The target is the bacterial cold shock-like protein CspD.

Target sequence: METGTVKWFNNAKGFGFICPAGGGEDIFAHYSTIQMDGYRTLKAGQKVNFSVHQGPKGNHASLIVPLEEGAKSKKSDPISS

Starting antibody Fv, numbered sequentially along each chain: VH: EVQLVESGGGLVQPGGSLRLSCAASGYTSKYLIYNWVRQAPGKGLEWMGWIFVYNDETIYADSVKGRFTFSLDTSKSTAYLQMNSLRAEDTAVYYCARENGADNYDYWGQGTLVTVSS VL: DIQMTQSPSSLSASVGDRVTITCKASQNINNKLAWYQQKPGKAPKALIYSASSLASGVPYRFSGSGSGTDFTLTISSLQPEDFATYYCQQNDSARATFGQGTKVEIK

A model of the two together, with the target as the first chain:
Amino acid sequence: METGTVKWFNNAKGFGFICPAGGGEDIFAHYSTIQMDGYRTLKAGQKVNFSVHQGPKGNHASLIVPLEEGAKSKKSDPISS
Amino acid sequence: EVQLVESGGGLVQPGGSLRLSCAASGYTSKYLIYNWVRQAPGKGLEWMGWIFVYNDETIYADSVKGRFTFSLDTSKSTAYLQMNSLRAEDTAVYYCARENGADNYDYWGQGTLVTVSS
Amino acid sequence: DIQMTQSPSSLSASVGDRVTITCKASQNINNKLAWYQQKPGKAPKALIYSASSLASGVPYRFSGSGSGTDFTLTISSLQPEDFATYYCQQNDSARATFGQGTKVEIK
């Protein structure tokens, strides 16, 4: 839905923040909303697509799809979202 | 201007109980971790554990597990530390500290002194 | 738990001196190391995060370096306000740990 860059992500605690490409406040990201195989994690500077959900304690990412700069393997699948 | 203010410290006998508060104001995000850190007189910093605002998840240091309980009241922007079965070695200044997620604690309260003595 | 060992435990220095404090982790913590300054009767203040990044408002005379297990805090030209105790802290594990501290005193 939106594109952004991971500001930071704490792997041991499973959360971080995303800077939206369009500007605005940083968006809280929890590991449980990351769409990937294996251990769900992000890296600072990583590009992502994400949806924003307005929760009772503030906005957070509800669906996070990692994007691979220069990599083609996952994006070349014709059915991959 | 983010502020954290601890309160509730004082003198208590061994075996007693005490509840500390950490009132937060002025911060821009509520989905963060409150860390509890203590410092015995003349000693270094000791991490005691944390509570996660997002889902109330807690982790405790072994030295306090089973005796101390962290909790939150998000309507008051306040974290609590319930201390039970207090011992002389629990005498310390107690701090709450908030992670900014960049692997450091960017906001600290002023600390509150707990003295456990007969 | 990850043990953090600081060296030296204390040092004496003069204003203008270059001061170096080291911190060693008992296992690889990548760059997940912070440095704090604490003055008597005050809460700790963050100086360095992610091993080498300056916290907001911290003077450029402070710098951090290292990765893995060996880390260094450097004060390039010690100022009167820098006499304090310095702590390293790992946050790579869900269970944070602090070094024992290094007291920097006036010579």
């Amino acid at each position: 839905m939106e594109t952004g860059t991971v500001k930071w992500f704490n792997n041991a605690k499973g959360f971080g923040f995303i800077c939206p490409a369009g500007g605005g406040e940083d968006i809280f990201a929890h590991y449980s909303t990351i769409q990937m195989d294996g251990y769900r994690t992000l890296k600072a500077g990583q590009k992502v697509n994400f949806s924003v959900h307005q929760g009772p304690k503030g906005n957070h990412a509800s669906l996070i799809v990692p994007l691979e700069e220069g990599a083609k393997s996952k994006k070349s699948d014709p059915i991959s979202s | 201007e983010v502020q954290l203010v601890e309160s509730g410290g004082g003198l208590v006998q061994p075996g007693g109980s005490l509840r500390l508060s950490c009132a937060a104001s002025g911060y821009t995000s509520k989905y963060l971790i409150y860390n509890w850190v203590r410092q015995a007189p003349g000693k270094g910093l000791e991490w005691m554990g944390w509570i996660f605002v997002y889902n109330d998840e807690t982790i405790y240091a072994d030295s306090v597990k089973g005796r101390f309980t962290f909790s939150l009241d998000t309507s008051k922007s306040t974290a609590y530390l319930q201390m039970n079965s207090l011992r002389a070695e629990d005498t310390a200044v107690y701090y709450c500290a908030r992670e900014n997620g960049a692997d450091n604690y960017d906001y600290w309260g002023q600390g509150t002194l707990v003295t456990v003595s007969s | 738990d990850i043990q953090m060992t600081q060296s030296p435990s204390s040092l004496s220095a003069s204003v203008g001196d270059r001061v170096t404090i080291t911190c060693k982790a008992s296992q690889n913590i990548n760059n997940k190391l912070a440095w704090y300054q604490q003055k008597p009767g005050k809460a700790p203040k963050a100086l360095i995060y992610s091993a080498s990044s300056l916290a907001s408002g911290v003077p450029y005379r402070f710098s951090g370096s290292g990765s893995g297990t060996d880390f260094t805090l450097t004060i390039s030209s010690l100022q009167p306000e820098d006499f304090a105790t310095y702590y390293c802290q790992q946050n790579d594990s869900a269970r944070a740990t602090f070094g024992q501290g290094t007291k920097v005193e006036i010579k």

All structures and effects on binding described here came from computational prediction, and none was measured.

## Candidate 1

Heavy-chain L32D/I33D/D103N was predicted to destabilize the complex severely and was dropped. No reliable pose emerged. Heavy-chain I33, in CDR-H1, had packed against target K13 and F15, while the other two positions had contributed little contact. Placing a carboxylate against a phenyl ring was a plausible cost, but the edits were not separated.

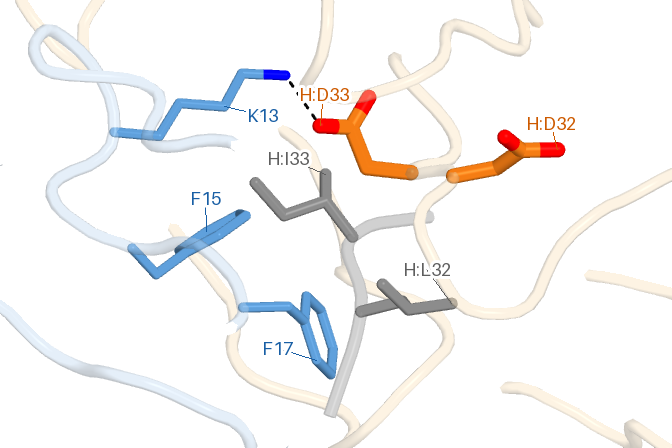
Heavy-chain I33D and L32D near target K13, F15 and F17, with old side chains gray, new ones orange and target residues blue. Each close-up shows one of several predicted models, with close polar atoms joined by dashes; the text follows the consensus of the predictions, so the two can differ.

## Candidate 2

Heavy-chain L32Y left predicted binding essentially unchanged, so the starting design remained the incumbent. Neither leucine nor tyrosine made steady contact with the target. Nearby, heavy-chain S29 left target F17, while heavy-chain V53 gained packing against target K57.

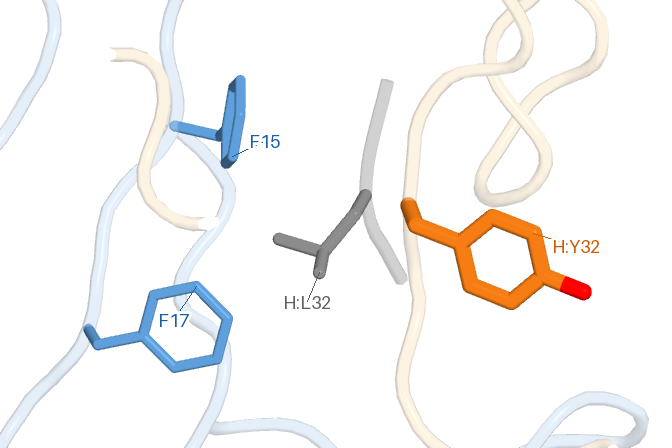
Heavy-chain L32Y with target F15 and F17.

## Candidate 3

With light-chain N91E, the modelled interaction got weaker, and the edit was discarded. The CDR-L3 asparagine had hydrogen-bonded to target K13. Glutamate only grazed that lysine and formed no salt bridge, despite its complementary charge. Heavy-chain S29 and Y31 also lost packing contacts.

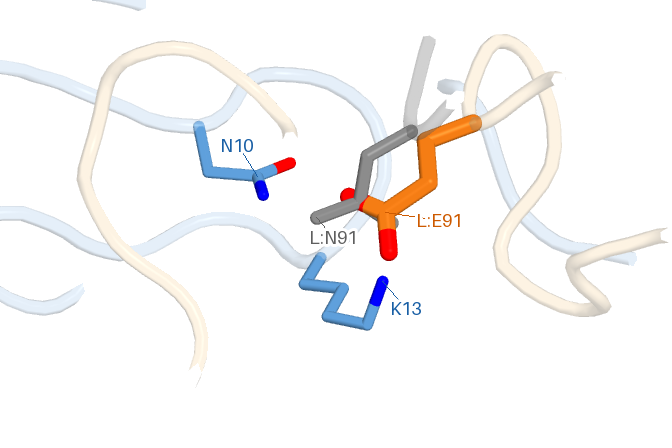
Light-chain N91E with target N10 and K13.

## Candidate 4

Heavy-chain N55Q brought a predicted loss and was not kept. Both amides at this CDR-H2 position only brushed target H30. However, heavy-chain S29, F52 and E99 lost packing against target F17, H30 and K13, respectively, suggesting an indirect effect of the longer side chain.

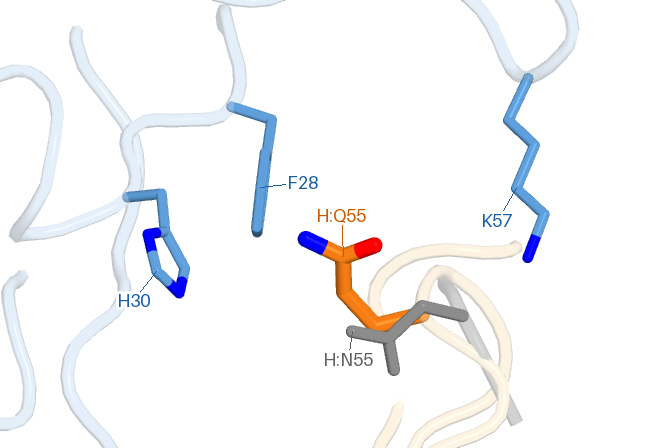
Heavy-chain N55Q near target F28, H30 and K57, with the old binder overlaid on the new pose.

## Candidate 5

Heavy-chain N100S with light-chain N91D was predicted to diminish binding, leaving the incumbent in place. The aspartate did form a salt bridge with target K13. Meanwhile, heavy-chain position 100, in CDR-H3, lost its backbone hydrogen bond to target W8, and heavy-chain E99 stopped packing against K13. A second acid may have competed for a lysine that E99 already served, although either edit could have been responsible.

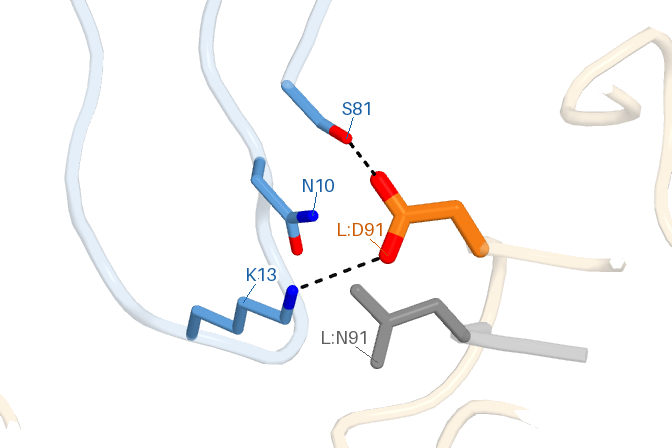
Light-chain N91D with target N10 and K13.

## Candidate 6

Heavy-chain L32N with light-chain D92N was predicted to stabilize the complex and became the incumbent. Neither position gained a contact, but the pose shifted. Heavy-chain K30 replaced S29 against target F17, and heavy-chain Y31 left target F28 and K57 to pack against and hydrogen-bond with target K7. The benefit seemed to come from reseating CDR-H1, though this pair alone could not show which edit caused it.

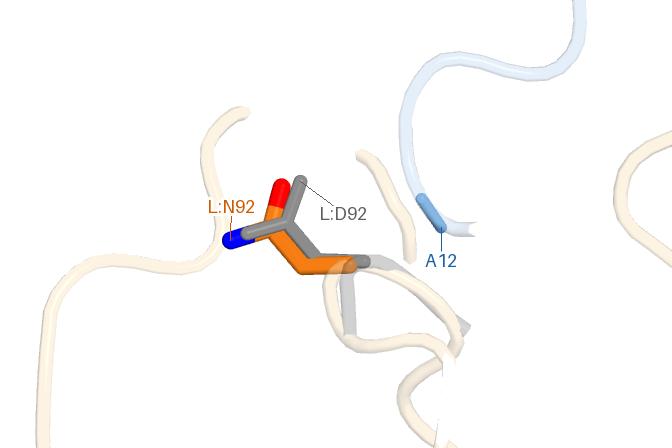
Light-chain D92N near target A12, with the old binder overlaid on the new pose.

## Candidate 7

The modelled interaction weakened with heavy-chain N104S, which was set aside. Neither residue touched the target steadily, yet the backbone hydrogen bond between light-chain A94 and target A12 disappeared. The CDR-H3 asparagine may have helped position the neighbouring light-chain loop.

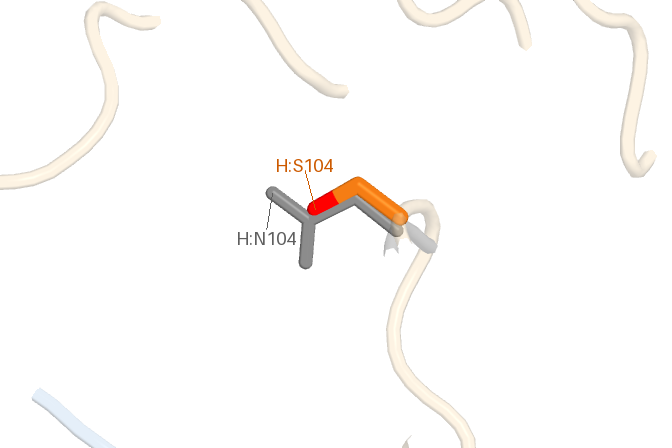
Heavy-chain N104S, with the old binder overlaid on the new pose and no target residue close enough to draw.

## Candidate 8

Heavy-chain K30A/D56I/E99Y produced a large predicted loss and went no further. The complex could not be modelled with confidence. The edits removed heavy-chain K30's packing on target F17 and two salt bridges, from heavy-chain D56 to target K57 and from heavy-chain E99 to target K13. Leaving both lysines without their acidic partners was probably costly, but the individual effects remained unknown.

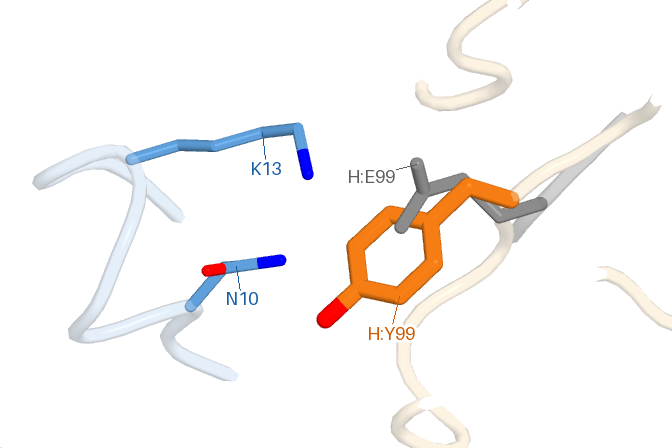
Heavy-chain E99Y near target N10 and K13, with the variant overlaid on the earlier design's pose.

## Candidate 9

Light-chain N91Q was predicted to boost binding and was carried forward. Like the asparagine in this pose, glutamine merely grazed target A12. The new hydrogen bonds arose in CDR-H2, from heavy-chain Y54 to the backbone of target N59 and from the backbone of heavy-chain N55 to target K57. The effect therefore appeared indirect. A neutral amide seemed to suit this position better than an acid, though the acids had been tried in an earlier pose.

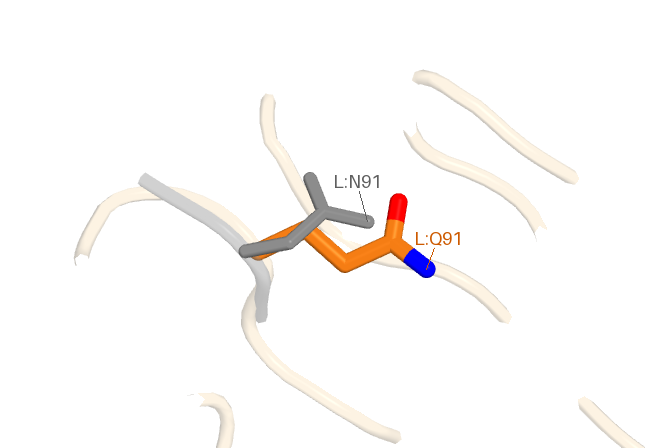
Light-chain N91Q, with no target residue close enough to draw.

## Candidate 10

Heavy-chain N55Y/G101M/A102S made the modelled interaction much weaker and was rejected. Heavy-chain Y55 packed on target F28 and H60, heavy-chain M101 packed on target W8, and heavy-chain D56 bridged to target K57. However, the pose shifted and position 55 lost its backbone hydrogen bond to K57. The bulkier side chains may have gained their contacts at the expense of the overall fit.

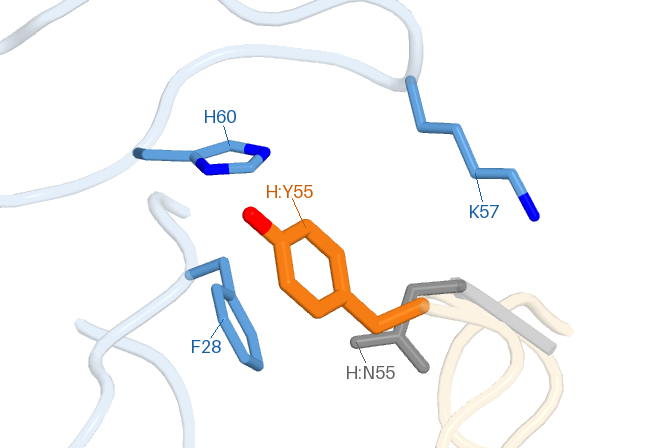
Heavy-chain N55Y with target F28, K57 and H60.

## Candidate 11

Heavy-chain N32Y with light-chain N92D was predicted to diminish binding sharply, and the incumbent stood. The edited positions still had little or no target contact, but the pose slid back toward the starting arrangement. Heavy-chain Y31 abandoned target K7 for F28, K57 and G58, and heavy-chain K30 left target F17. This largely undid candidate 6, suggesting that at least one of its asparagines supported the newer pose.

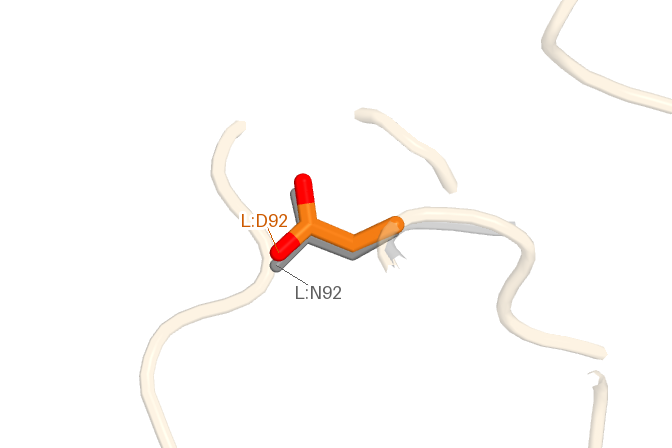
Light-chain N92D, with the old binder overlaid on the new pose and no target residue close enough to draw.

## Candidate 12

A large predicted loss followed heavy-chain Y31K/E99Q with light-chain S93Y, and none was retained. Heavy-chain Y31 had hydrogen-bonded to target K7 and D26 while packing on target W8 and F17. Lysine kept that aromatic packing and formed a salt bridge with D26, but put a positive charge beside K7. Heavy-chain Q99 reduced the salt bridge with target K13 to a hydrogen bond, and light-chain Y93 only brushed target A12. The pose shifted, and either change in charge could have contributed.

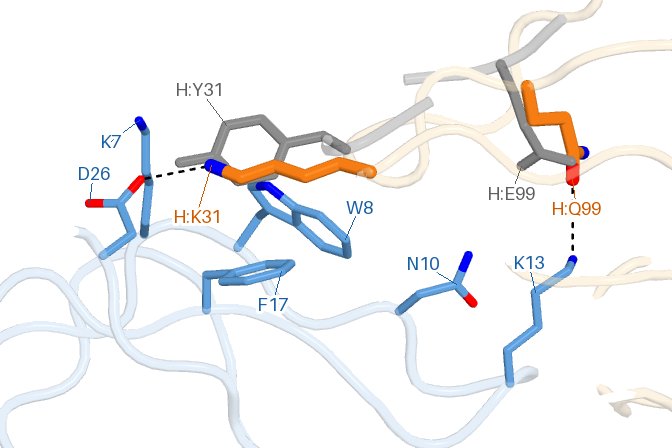
Heavy-chain Y31K and E99Q with target K7, W8, N10, K13, F17 and D26.

## Candidate 13

Heavy-chain Y54W/G101A made no appreciable difference to predicted binding and was not adopted. Tryptophan kept the packing on target F17 and F28 and reached target G58, but lost tyrosine's hydrogen bond to target N59. Heavy-chain A101 packed on target W8 and made a backbone hydrogen bond to target N10. As the pose shifted, heavy-chain K30, Y31 and I33 each lost a packing contact, apparently offsetting the gains.

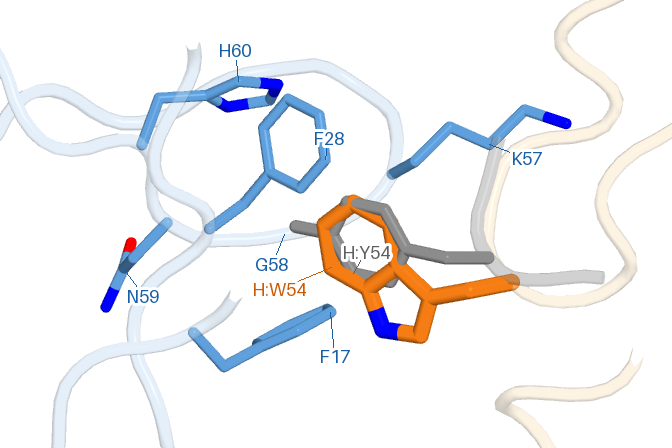
Heavy-chain Y54W with target F17, F28 and K57 through H60.

## Candidate 14

Heavy-chain T28I/Y105R with light-chain N92D gave a predicted gain and became the incumbent. Neither heavy-chain position contacted the target steadily, and light-chain D92 only skimmed target A12. In the shifted pose, heavy-chain D56 bridged to target K57, heavy-chain A102 packed on target W8, and heavy-chain N104 hydrogen-bonded to target N10. Heavy-chain N55 and light-chain A94 each lost a contact.

The contacts did not reveal which edit helped. Since light-chain D92 was tolerated here, heavy-chain position 32 became the likelier explanation for candidates 6 and 11.

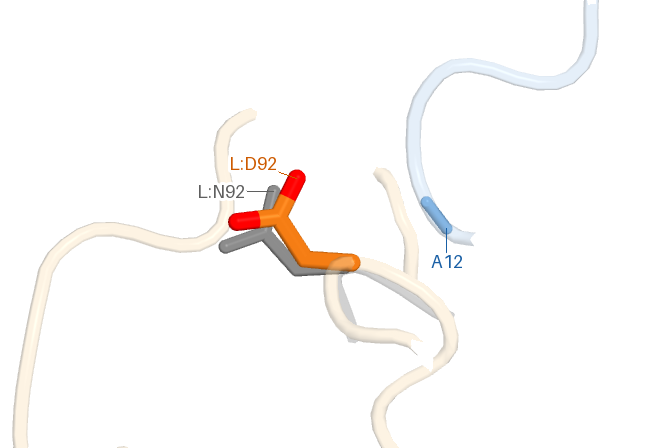
Light-chain N92D with target A12.

## Candidate 15

Heavy-chain K30S with light-chain S93T was predicted to destabilize the complex and was not kept. Heavy-chain K30 had packed on target F17 and formed a salt bridge with target D26, and the short, neutral serine did neither. Heavy-chain F52, E57 and G101 also lost contacts. Light-chain position 93 remained marginal, making the lysine's removal the likelier cause.

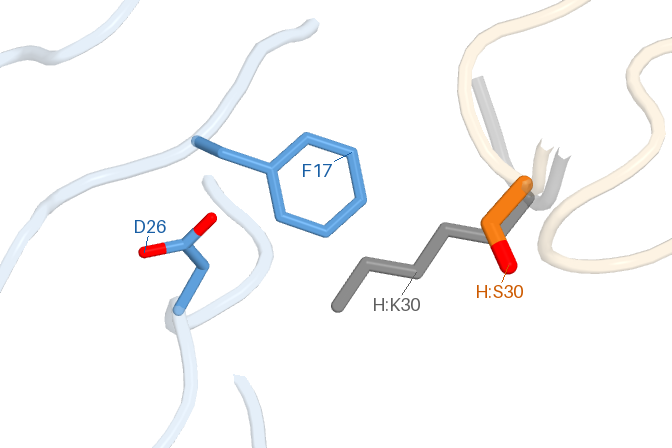
Heavy-chain K30S with target F17 and D26.

## What the predictions favor

Candidate 14 was the best design, with a confidently modelled interface and a large predicted gain over the start. It carried heavy-chain T28I/L32N/Y105R and light-chain N91Q, with light-chain position 92 back at its original aspartate.

Final sequence: VH: EVQLVESGGGLVQPGGSLRLSCAASGYISKYNIYNWVRQAPGKGLEWMGWIFVYNDETIYADSVKGRFTFSLDTSKSTAYLQMNSLRAEDTAVYYCARENGADNRDYWGQGTLVTVSS VL: DIQMTQSPSSLSASVGDRVTITCKASQNINNKLAWYQQKPGKAPKALIYSASSLASGVPYRFSGSGSGTDFTLTISSLQPEDFATYYCQQQDSARATFGQGTKVEIK

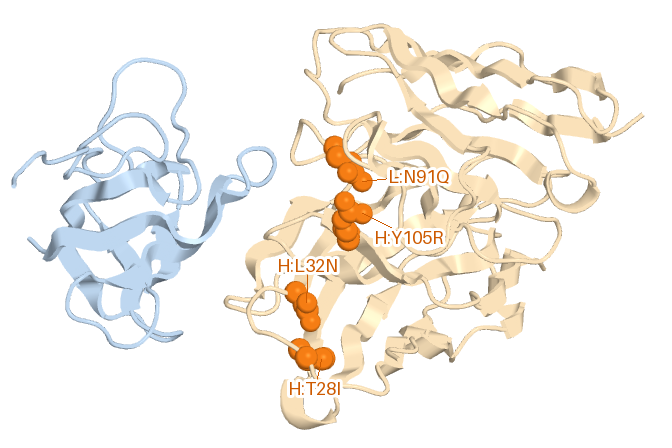
The final complex, with the target pale blue, the binder pale orange and side chains that differ from the start as orange spheres.

The predictions favored aromatic and nonpolar cover for the target's exposed strand residues W8, F15, F17 and F28, supplied chiefly by heavy-chain Y31, I33, W50, F52, Y54 and A102. The two tyrosines added hydrogen bonds, Y31 to target K7 and D26, and Y54 to the target N59 backbone.

Around that patch, they favored complementary charges: heavy-chain E99 for target K13, heavy-chain D56 for target K57, and heavy-chain K30 for target D26, its long side chain also lying on F17. Heavy-chain G101 and N104 hydrogen-bonded to target N10, and light-chain A94 to the target A12 backbone.

Positions with little direct contact also mattered, and the preferred designs had neutral amides at heavy-chain 32 and 104 and light-chain 91. The predictions argued against acids at light-chain 91 and enlarging heavy-chain N55. Less certainly, because these came in combinations, they disfavored an acid against target F15, a lysine beside target K7, and removing the charged partners. An added contact or salt bridge did not by itself ensure a predicted gain.